Client: One arginine on a helix of my target, a four helix bundle protein, is surrounded by the light chain of my antibody Fv.

The target sequence is: MTHKDLEVYKLSLDLVEEIYSLTKDFPSSENYGLTSQLRRAAVSLPSNIAEGSSRGSTKDFIRFLNIASGSLSEVETQLIIAERIGYVAFPDTLKNNINSIQKMLYRLKQALTKKIND

The starting design is: VH: QVQLQQSGPRLVRPSQTLSLTCAISGDSISSKYAGWSWIRQSPSRGLEWLGRTLRIKGWSNDYAVSVKSRITVNPDTSRNQFTLQLNSVTPEDTALYYCARSNPGLNGLGHELAYWGQGTLVTVSS VL: QSALTQPASVSGSPGQSITISCTGTSSDIEFNDFISWYQQHPDKAPKVLLYEVSKRPSGVSSRFSGSKSGNTASLTISGLQAEDQADYHCSSNTLFSGSVFGGGTKLTVL

Backbone model:
Amino acid sequence: MTHKDLEVYKLSLDLVEEIYSLTKDFPSSENYGLTSQLRRAAVSLPSNIAEGSSRGSTKDFIRFLNIASGSLSEVETQLIIAERIGYVAFPDTLKNNINSIQKMLYRLKQALTKKIND
Amino acid sequence: QVQLQQSGPRLVRPSQTLSLTCAISGDSISSKYAGWSWIRQSPSRGLEWLGRTLRIKGWSNDYAVSVKSRITVNPDTSRNQFTLQLNSVTPEDTALYYCARSNPGLNGLGHELAYWGQGTLVTVSS
Amino acid sequence: QSALTQPASVSGSPGQSITISCTGTSSDIEFNDFISWYQQHPDKAPKVLLYEVSKRPSGVSSRFSGSKSGNTASLTISGLQAEDQADYHCSSNTLFSGSVFGGGTKLTVL
């Protein structure tokens, strides 16, 4: 069993694809600005899940899941920014998907924390 | 309005492949975030989720560990349907098979199975 | 053996309230919001009653309510009616996609 079997990892990959699709229509002046920042934060989410899973210690996995949660919050904030400045509407389906990933990250962290304390 | 209509044979011999089809009306199989699942029910095992196909941008498939080596779920966008193939069946695969759709719109990737087909009782017997 | 444990049967009289329990691990119940309840009448497909512990889909009576405490999720049916006689299944999604189900509870309305 690896991180590739985790639903939160699979959904995080799907989120990256959505962010790349949404940012394709951003102005070219943002290629090294908001477009780049959104894509970097989005890619960081599944990347940190994978890295944490590979470290071999539960405490390390939790640490990287906290970093992944931070990256997800960064994506959400940058999408709010993109909407406020008029580059994209932030769709309800994407908001709900981000919320589901947040809940799944929390669930995974809680399960791992209990494993340490047991 | 979403309706799922199942079809396929009711008797399959051991070692053969069980194949079922689920036709969709009132929605598109290509609806983003909708999960298109197969579930089976037997007296000894109750309800058992088998697998799903899901479209966000491309298609991804997820299968229960218990059947992962034998199962394929395929979307068919041209006919607005999806199929179950379960290889190398044994009498333990005798069950009432359902297709179902998860609700995509209210809470993102919700996993509740909001729409179900009518069920197909499949017997695996010599 | 079901991953989630439900009583095999419960019964109640019309007008009363009954509660059906669903017990699992901390991962499947306590830490998880993706818990659903299904009603299944004889020879019919299951119908979702509750999702995300306590949310009701459109068209489901407010007599059906849900909660959880620790490793136990609960379905409560108030104002019990004859048509509530059915099997009830809980489910929890897994960390690895898909769902696990309880063994089901047969509700008899006396």

Consultant: That is target R107, held by light S27, D28, F31, N32, N93 and L95. Every structure and outcome here is a prediction, and none comes from a binding measurement. Binder residues are marked heavy or light, and the rest are the target's. Numbering runs sequentially along each chain.

Client: The first step is heavy H111Q + light N93D + light S97I. Heavy H111 hydrogen-bonds to E7, light N93 to R107, and light S97 grazes E7 and K10.

Consultant: It ranks far worse than the start, which remains the running best. No reliable complex emerges. Disturbing the bonds to both E7 and R107 may be responsible, but no single substitution can be blamed.

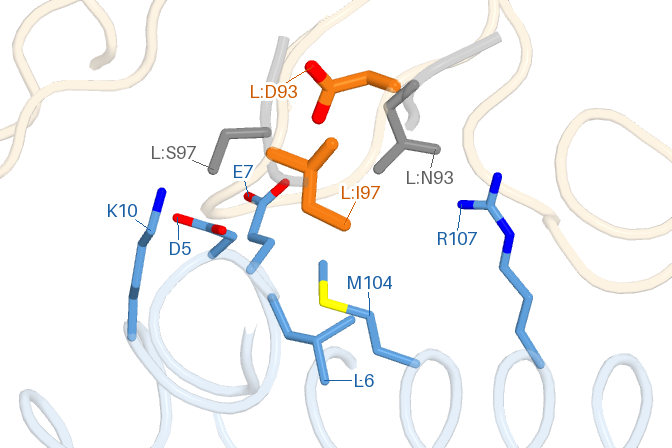
Light S97I + light N93D overlaid on the earlier pose near target E7, K10 and R107, with old side chains gray, new ones orange and target residues blue. Here and below, any dashes link polar atoms that lie close in one sampled model; a bond that most other predictions lack is treated as absent in the text.

Client: What about light D33Q + light N93H? The aspartate forms a salt bridge with K103, and the asparagine bonds to R107.

Consultant: Far worse again, with no trustworthy placement. Glutamine lacks the charge to pair with K103, and histidine may fit poorly beside R107.

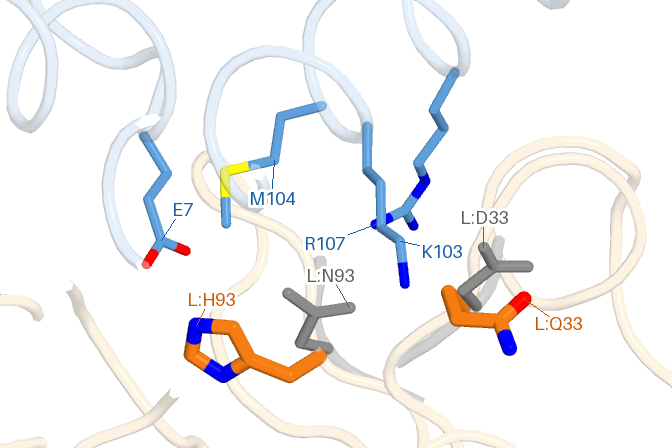
Light N93H + light D33Q overlaid on the earlier pose near target K103 and R107.

Client: Next is heavy K57I + light F34N. The lysine brushes E17, while the phenylalanine rests against S100, K103 and M104.

Consultant: This pair ranks far worse, and its docking is uncertain. A small, polar asparagine probably cannot replace a ring covering methionine and the lysine's carbon stem, although the heavy substitution may contribute.

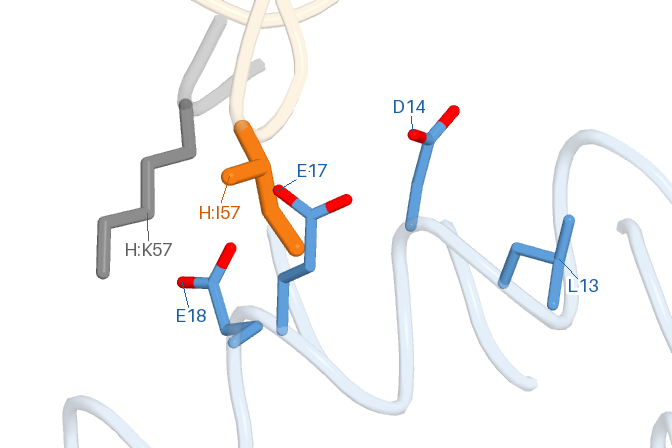
Heavy K57I overlaid on the earlier pose near target D14, E17 and E18.

Client: How does heavy G58R + light S27W + light N93Q fare? The glycine has no lasting contact, and both light residues hydrogen-bond to R107.

Consultant: It ranks about level, so the start stays. Heavy R58 pairs with E17, light W27 lies against L108 and A111, and light Q93 bonds to E7, with both backbone bonds to R107 surviving. However, light D28 loses its salt bridge to R107 and light L95 leaves L108, so gains and losses may cancel.

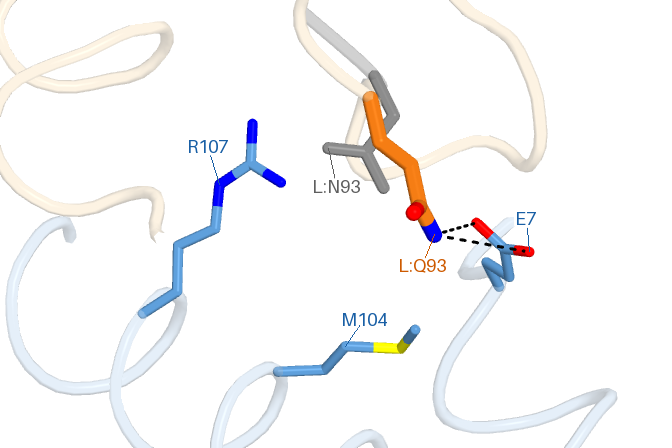
Light N93Q with target E7, M104 and R107.

Client: And light T94E + light S97R? The threonine just reaches E7 and R107, the serine E7 and K10.

Consultant: The variant ranks far worse and has no dependable pose. My inference is that long, charged side chains crowd this loop, with glutamate possibly repelled by E7 or arginine by K10.

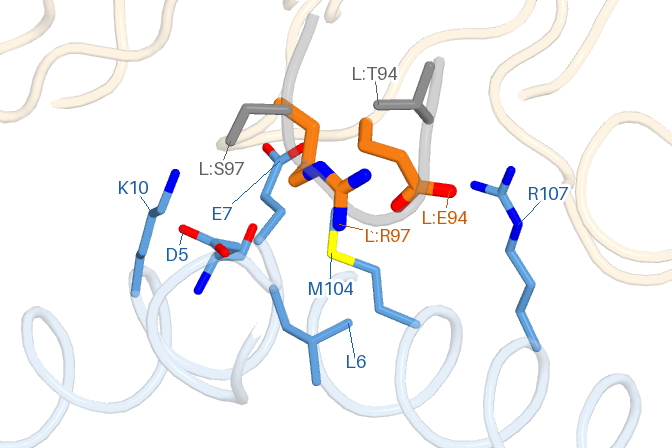
Light S97R + light T94E overlaid on the earlier pose near target E7, K10 and R107.

Client: Take light S27K + light T94P. The serine has a backbone hydrogen bond with R107, and the threonine skims E7 and R107.

Consultant: That also ranks far worse, leaving the contacts unresolved. Proline may distort the third light loop, or lysine may bring unwelcome positive charge near R107.

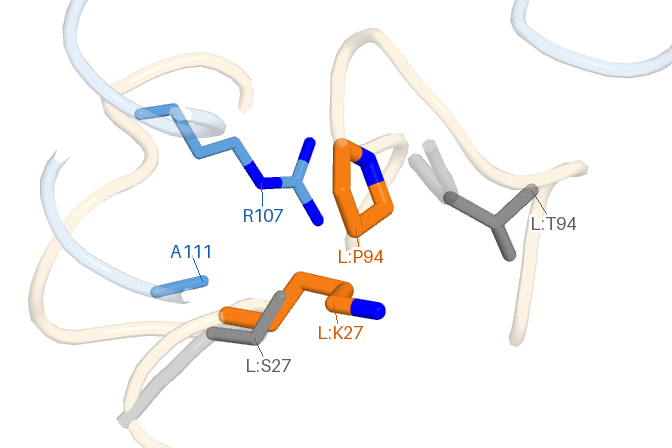
Light S27K + light T94P overlaid on the earlier pose near target R107 and A111.

Client: What of heavy R52H + light F34Y + light L95Y? The arginine pairs with E7, and the phenylalanine covers S100, K103 and M104. The leucine touches R107 and L108 and bonds to E7, backbone to backbone.

Consultant: Together they rank far worse, with no convincing arrangement. Histidine probably gives up the salt bridge, and either tyrosine may demand room the interface lacks.

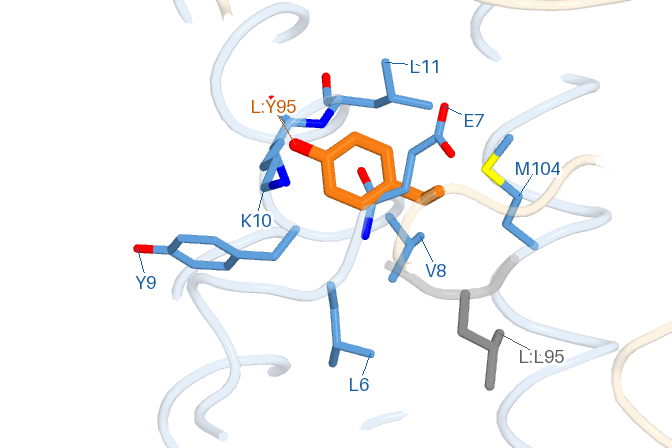
Light L95Y overlaid on the earlier pose near target L6, E7, L11 and M104.

Client: Then comes heavy S31N + heavy K57G. The serine has no stable contact, and the lysine only grazes E17.

Consultant: This ranks better and becomes the running best. Heavy N31 still has no steady partner, heavy G57 hardly meets E17, and heavy Y33 loses its packing against T93. The contacts don't explain the gain, though glycine might let the loop relax.

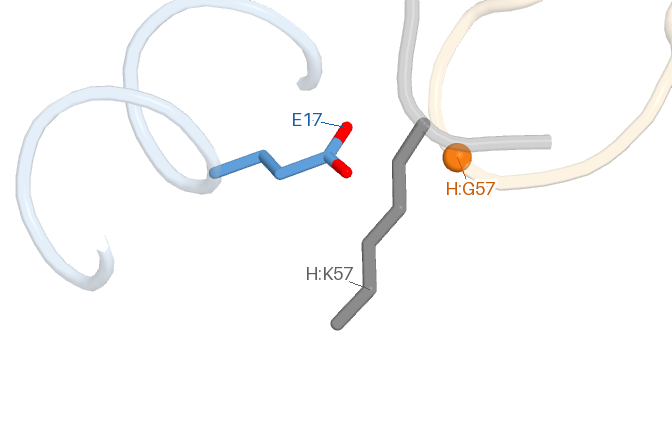
Heavy K57G beside target E17, with the old binder overlaid on the new pose.

Client: From there, what does heavy L106S + light T94R do? The leucine now has no persistent contact, and the threonine lightly touches E7, M104 and R107.

Consultant: It ranks far worse, and the binder sits differently. Light R94 meets L11 and hydrogen-bonds to N97 and S100, while heavy S106 brushes D92. Arginine may not fit the original arrangement, so its new bonds need not mean progress.

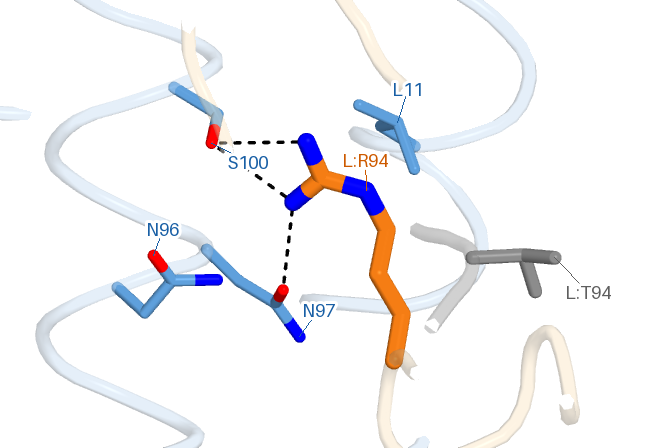
Light T94R with target L11, N97 and S100, with the old binder overlaid on the new pose.

Client: Consider heavy I56K + light L95W + light S97G. The isoleucine leans on D14, the leucine contacts E7, R107 and L108, and the serine now hydrogen-bonds to E7 and K10.

Consultant: The combination ranks better, and all three carry forward. Heavy K56 forms a salt bridge with D14, light W95 keeps the E7 backbone bond and covers L108 and A111, and light E30 pairs with K114. Light G97 gives up the serine's bonds, and light S27, D28 and N32 lose theirs to R107. The new pairings or a more flexible loop may outweigh those losses.

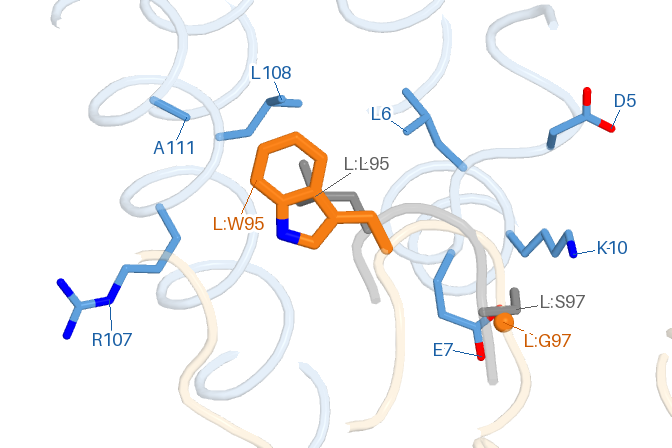
Light L95W + light S97G with target E7, K10, R107, L108 and A111.

Client: Now heavy N31K + heavy K56L + light W95L. The asparagine has no steady partner, the lysine pairs with D14, and the tryptophan contacts E7, L108 and A111.

Consultant: This ranks better still and takes over as the running best. Heavy L56 lies along K10 and D14, light L95 returns to R107, and heavy K31 makes no lasting contact. Heavy K32 gains a salt bridge to D14, and heavy Y33 a hydrogen bond and packing there, which may more than replace the lost pairing. Evidently, neither heavy K56 nor light W95 is essential.

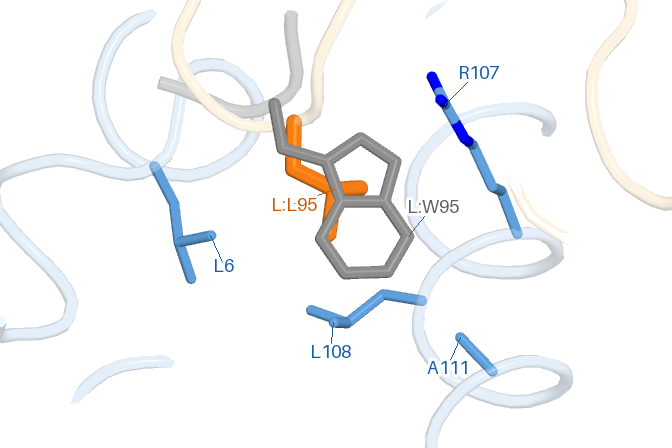
Light W95L with target R107, L108 and A111.

Client: What happens with heavy N107Q + light D28Q + light G97H? The asparagine has a backbone bond with N96, the aspartate again pairs with R107, and the glycine skims E7.

Consultant: They rank far worse, without a credible pose. Removing a negative charge beside R107 or filling the space at the glycine could each be costly, as could lengthening the heavy residue.

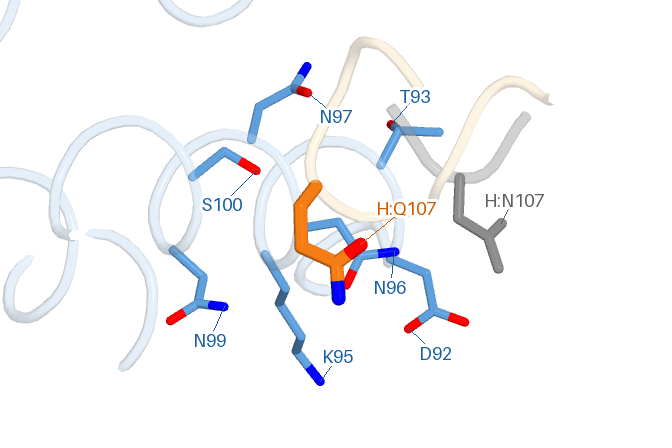
Heavy N107Q overlaid on the earlier pose near target N96, N97 and S100.

Client: And heavy Y33V + heavy L109I? The tyrosine lies against D14 and N97 and hydrogen-bonds to both. The leucine touches E7 and L11 and has a backbone bond with N97.

Consultant: That ranks worse. Heavy V33 scarcely reaches D14, heavy I109 keeps only L11, and heavy N107 loses its bond to N96. Valine seems too short to span the helices as tyrosine does, and isoleucine's different branching may add to the loss.

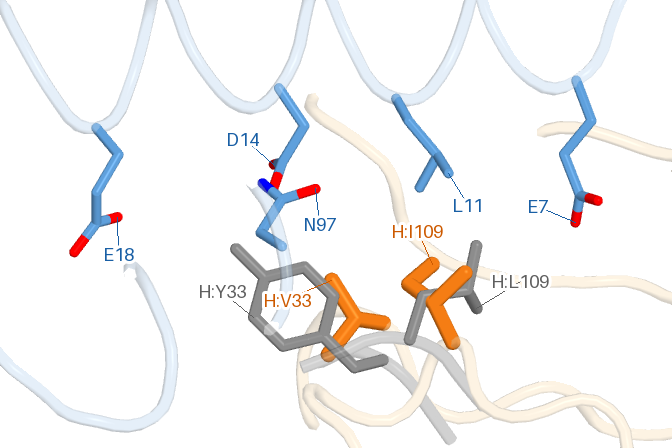
Heavy L109I + heavy Y33V with target E7, L11, D14 and N97.

Client: How about heavy L106F + light N93F? The leucine grazes T93, and the asparagine hydrogen-bonds to R107.

Consultant: Worse than the running best. Heavy F106 still only grazes T93. Light F93 settles against E7 and M104 but keeps just the backbone bond to R107, and heavy H111 loses its bond to E7. A nonpolar ring probably disrupts this polar network.

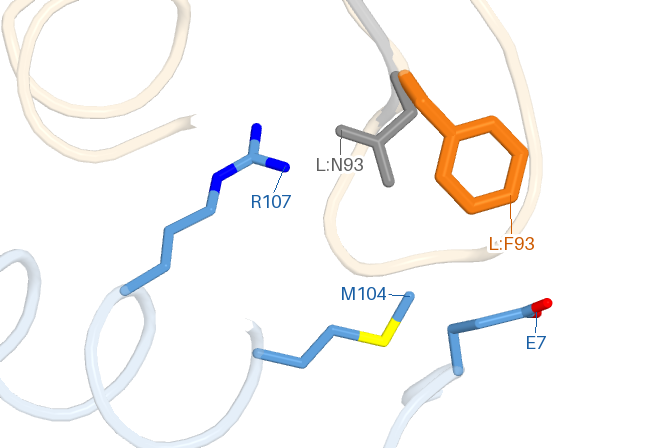
Light N93F with target E7, M104 and R107.

Client: Suppose heavy Y33N + heavy L109I + light G97H. The tyrosine holds D14 and N97, the leucine contacts E7, L11 and N97, and the glycine brushes E7.

Consultant: This ranks far worse, and no placement is reliable. Heavy L109I also appears in a milder setback, so the extra cost presumably comes from heavy N33, light H97 or both.

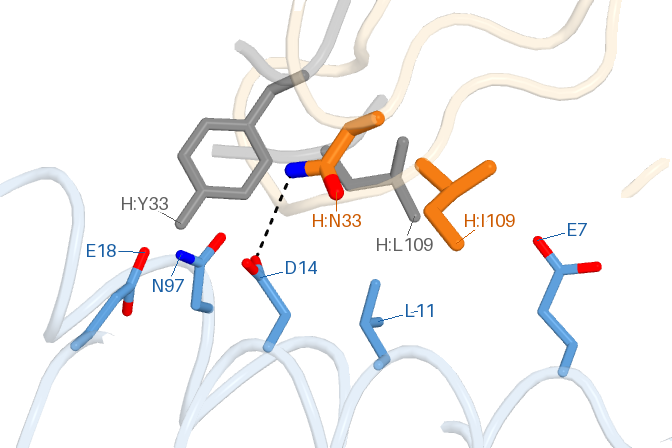
Heavy L109I + heavy Y33N with target E7, L11, D14 and N97.

Client: What about heavy L106Y + light F31L + light F96H? The leucine just reaches T93, light F31 covers R107, Q110, A111 and K114, and light F96 rests on M1, D5 and L6.

Consultant: It ranks far worse. Light L31 touches Y106, R107 and Q110 but misses A111 and K114, while light H96 keeps the same neighbors. Heavy Y106 meets N96, and its loop loses the backbone bonds to N96 and N97. Reduced aromatic coverage and a shifted heavy loop are both plausible causes.

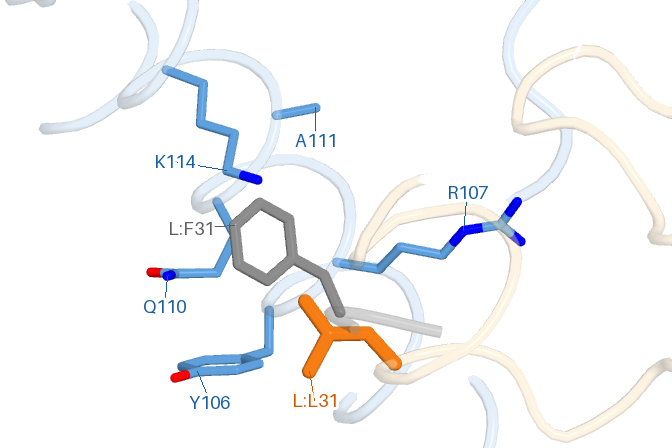
Light F31L with target Y106, R107, Q110, A111 and K114.

Client: Which design is best overall?

Consultant: The one carrying heavy S31K + heavy I56L + heavy K57G + light S97G. It ranks far better than the start, and its interface is predicted with confidence.

Its sequence is: VH: QVQLQQSGPRLVRPSQTLSLTCAISGDSISKKYAGWSWIRQSPSRGLEWLGRTLRLGGWSNDYAVSVKSRITVNPDTSRNQFTLQLNSVTPEDTALYYCARSNPGLNGLGHELAYWGQGTLVTVSS VL: QSALTQPASVSGSPGQSITISCTGTSSDIEFNDFISWYQQHPDKAPKVLLYEVSKRPSGVSSRFSGSKSGNTASLTISGLQAEDQADYHCSSNTLFGGSVFGGGTKLTVL

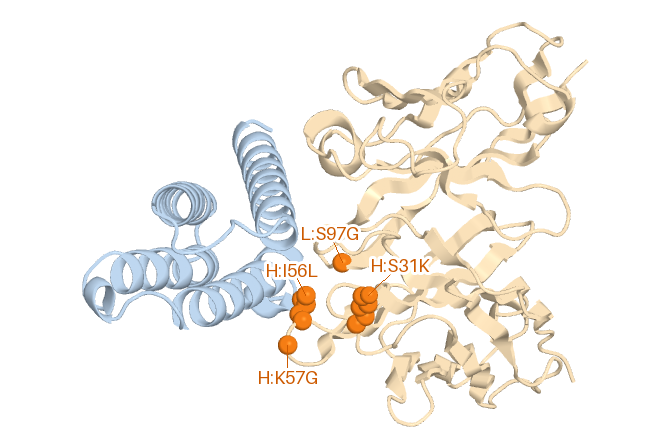
The whole final complex, with the target pale blue, the binder pale orange and side chains that differ from the start as orange spheres.

Client: So what does this target want from a binder?

Consultant: The predictions favor acidic and polar partners for its basic helix: light D28, N32 and N93 around R107, and light D33 and E52 at K103. Phenylalanines supply the packing, with light F31 and F34 along that helix and light F96 at the target's amino terminus.

At E7 they favor a positive heavy R52, a hydrogen-bonding heavy H111 and the backbone of light L95, while acidic heavy D62 pairs with K10. Heavy K32 supplies positive charge for D14 and E18, and heavy Y33 spans D14 and N97. Leucine suits heavy 56, against K10 and D14, and heavy 109, against E7 and L11. Glycines at heavy 57 and light 97 accompany better rankings.

They disfavor bulky residues at light 97, charge or proline at light 94, neutralizing light D28 or D33, and shrinking the contacting aromatics. Every step combines substitutions, so each of these preferences remains an inference.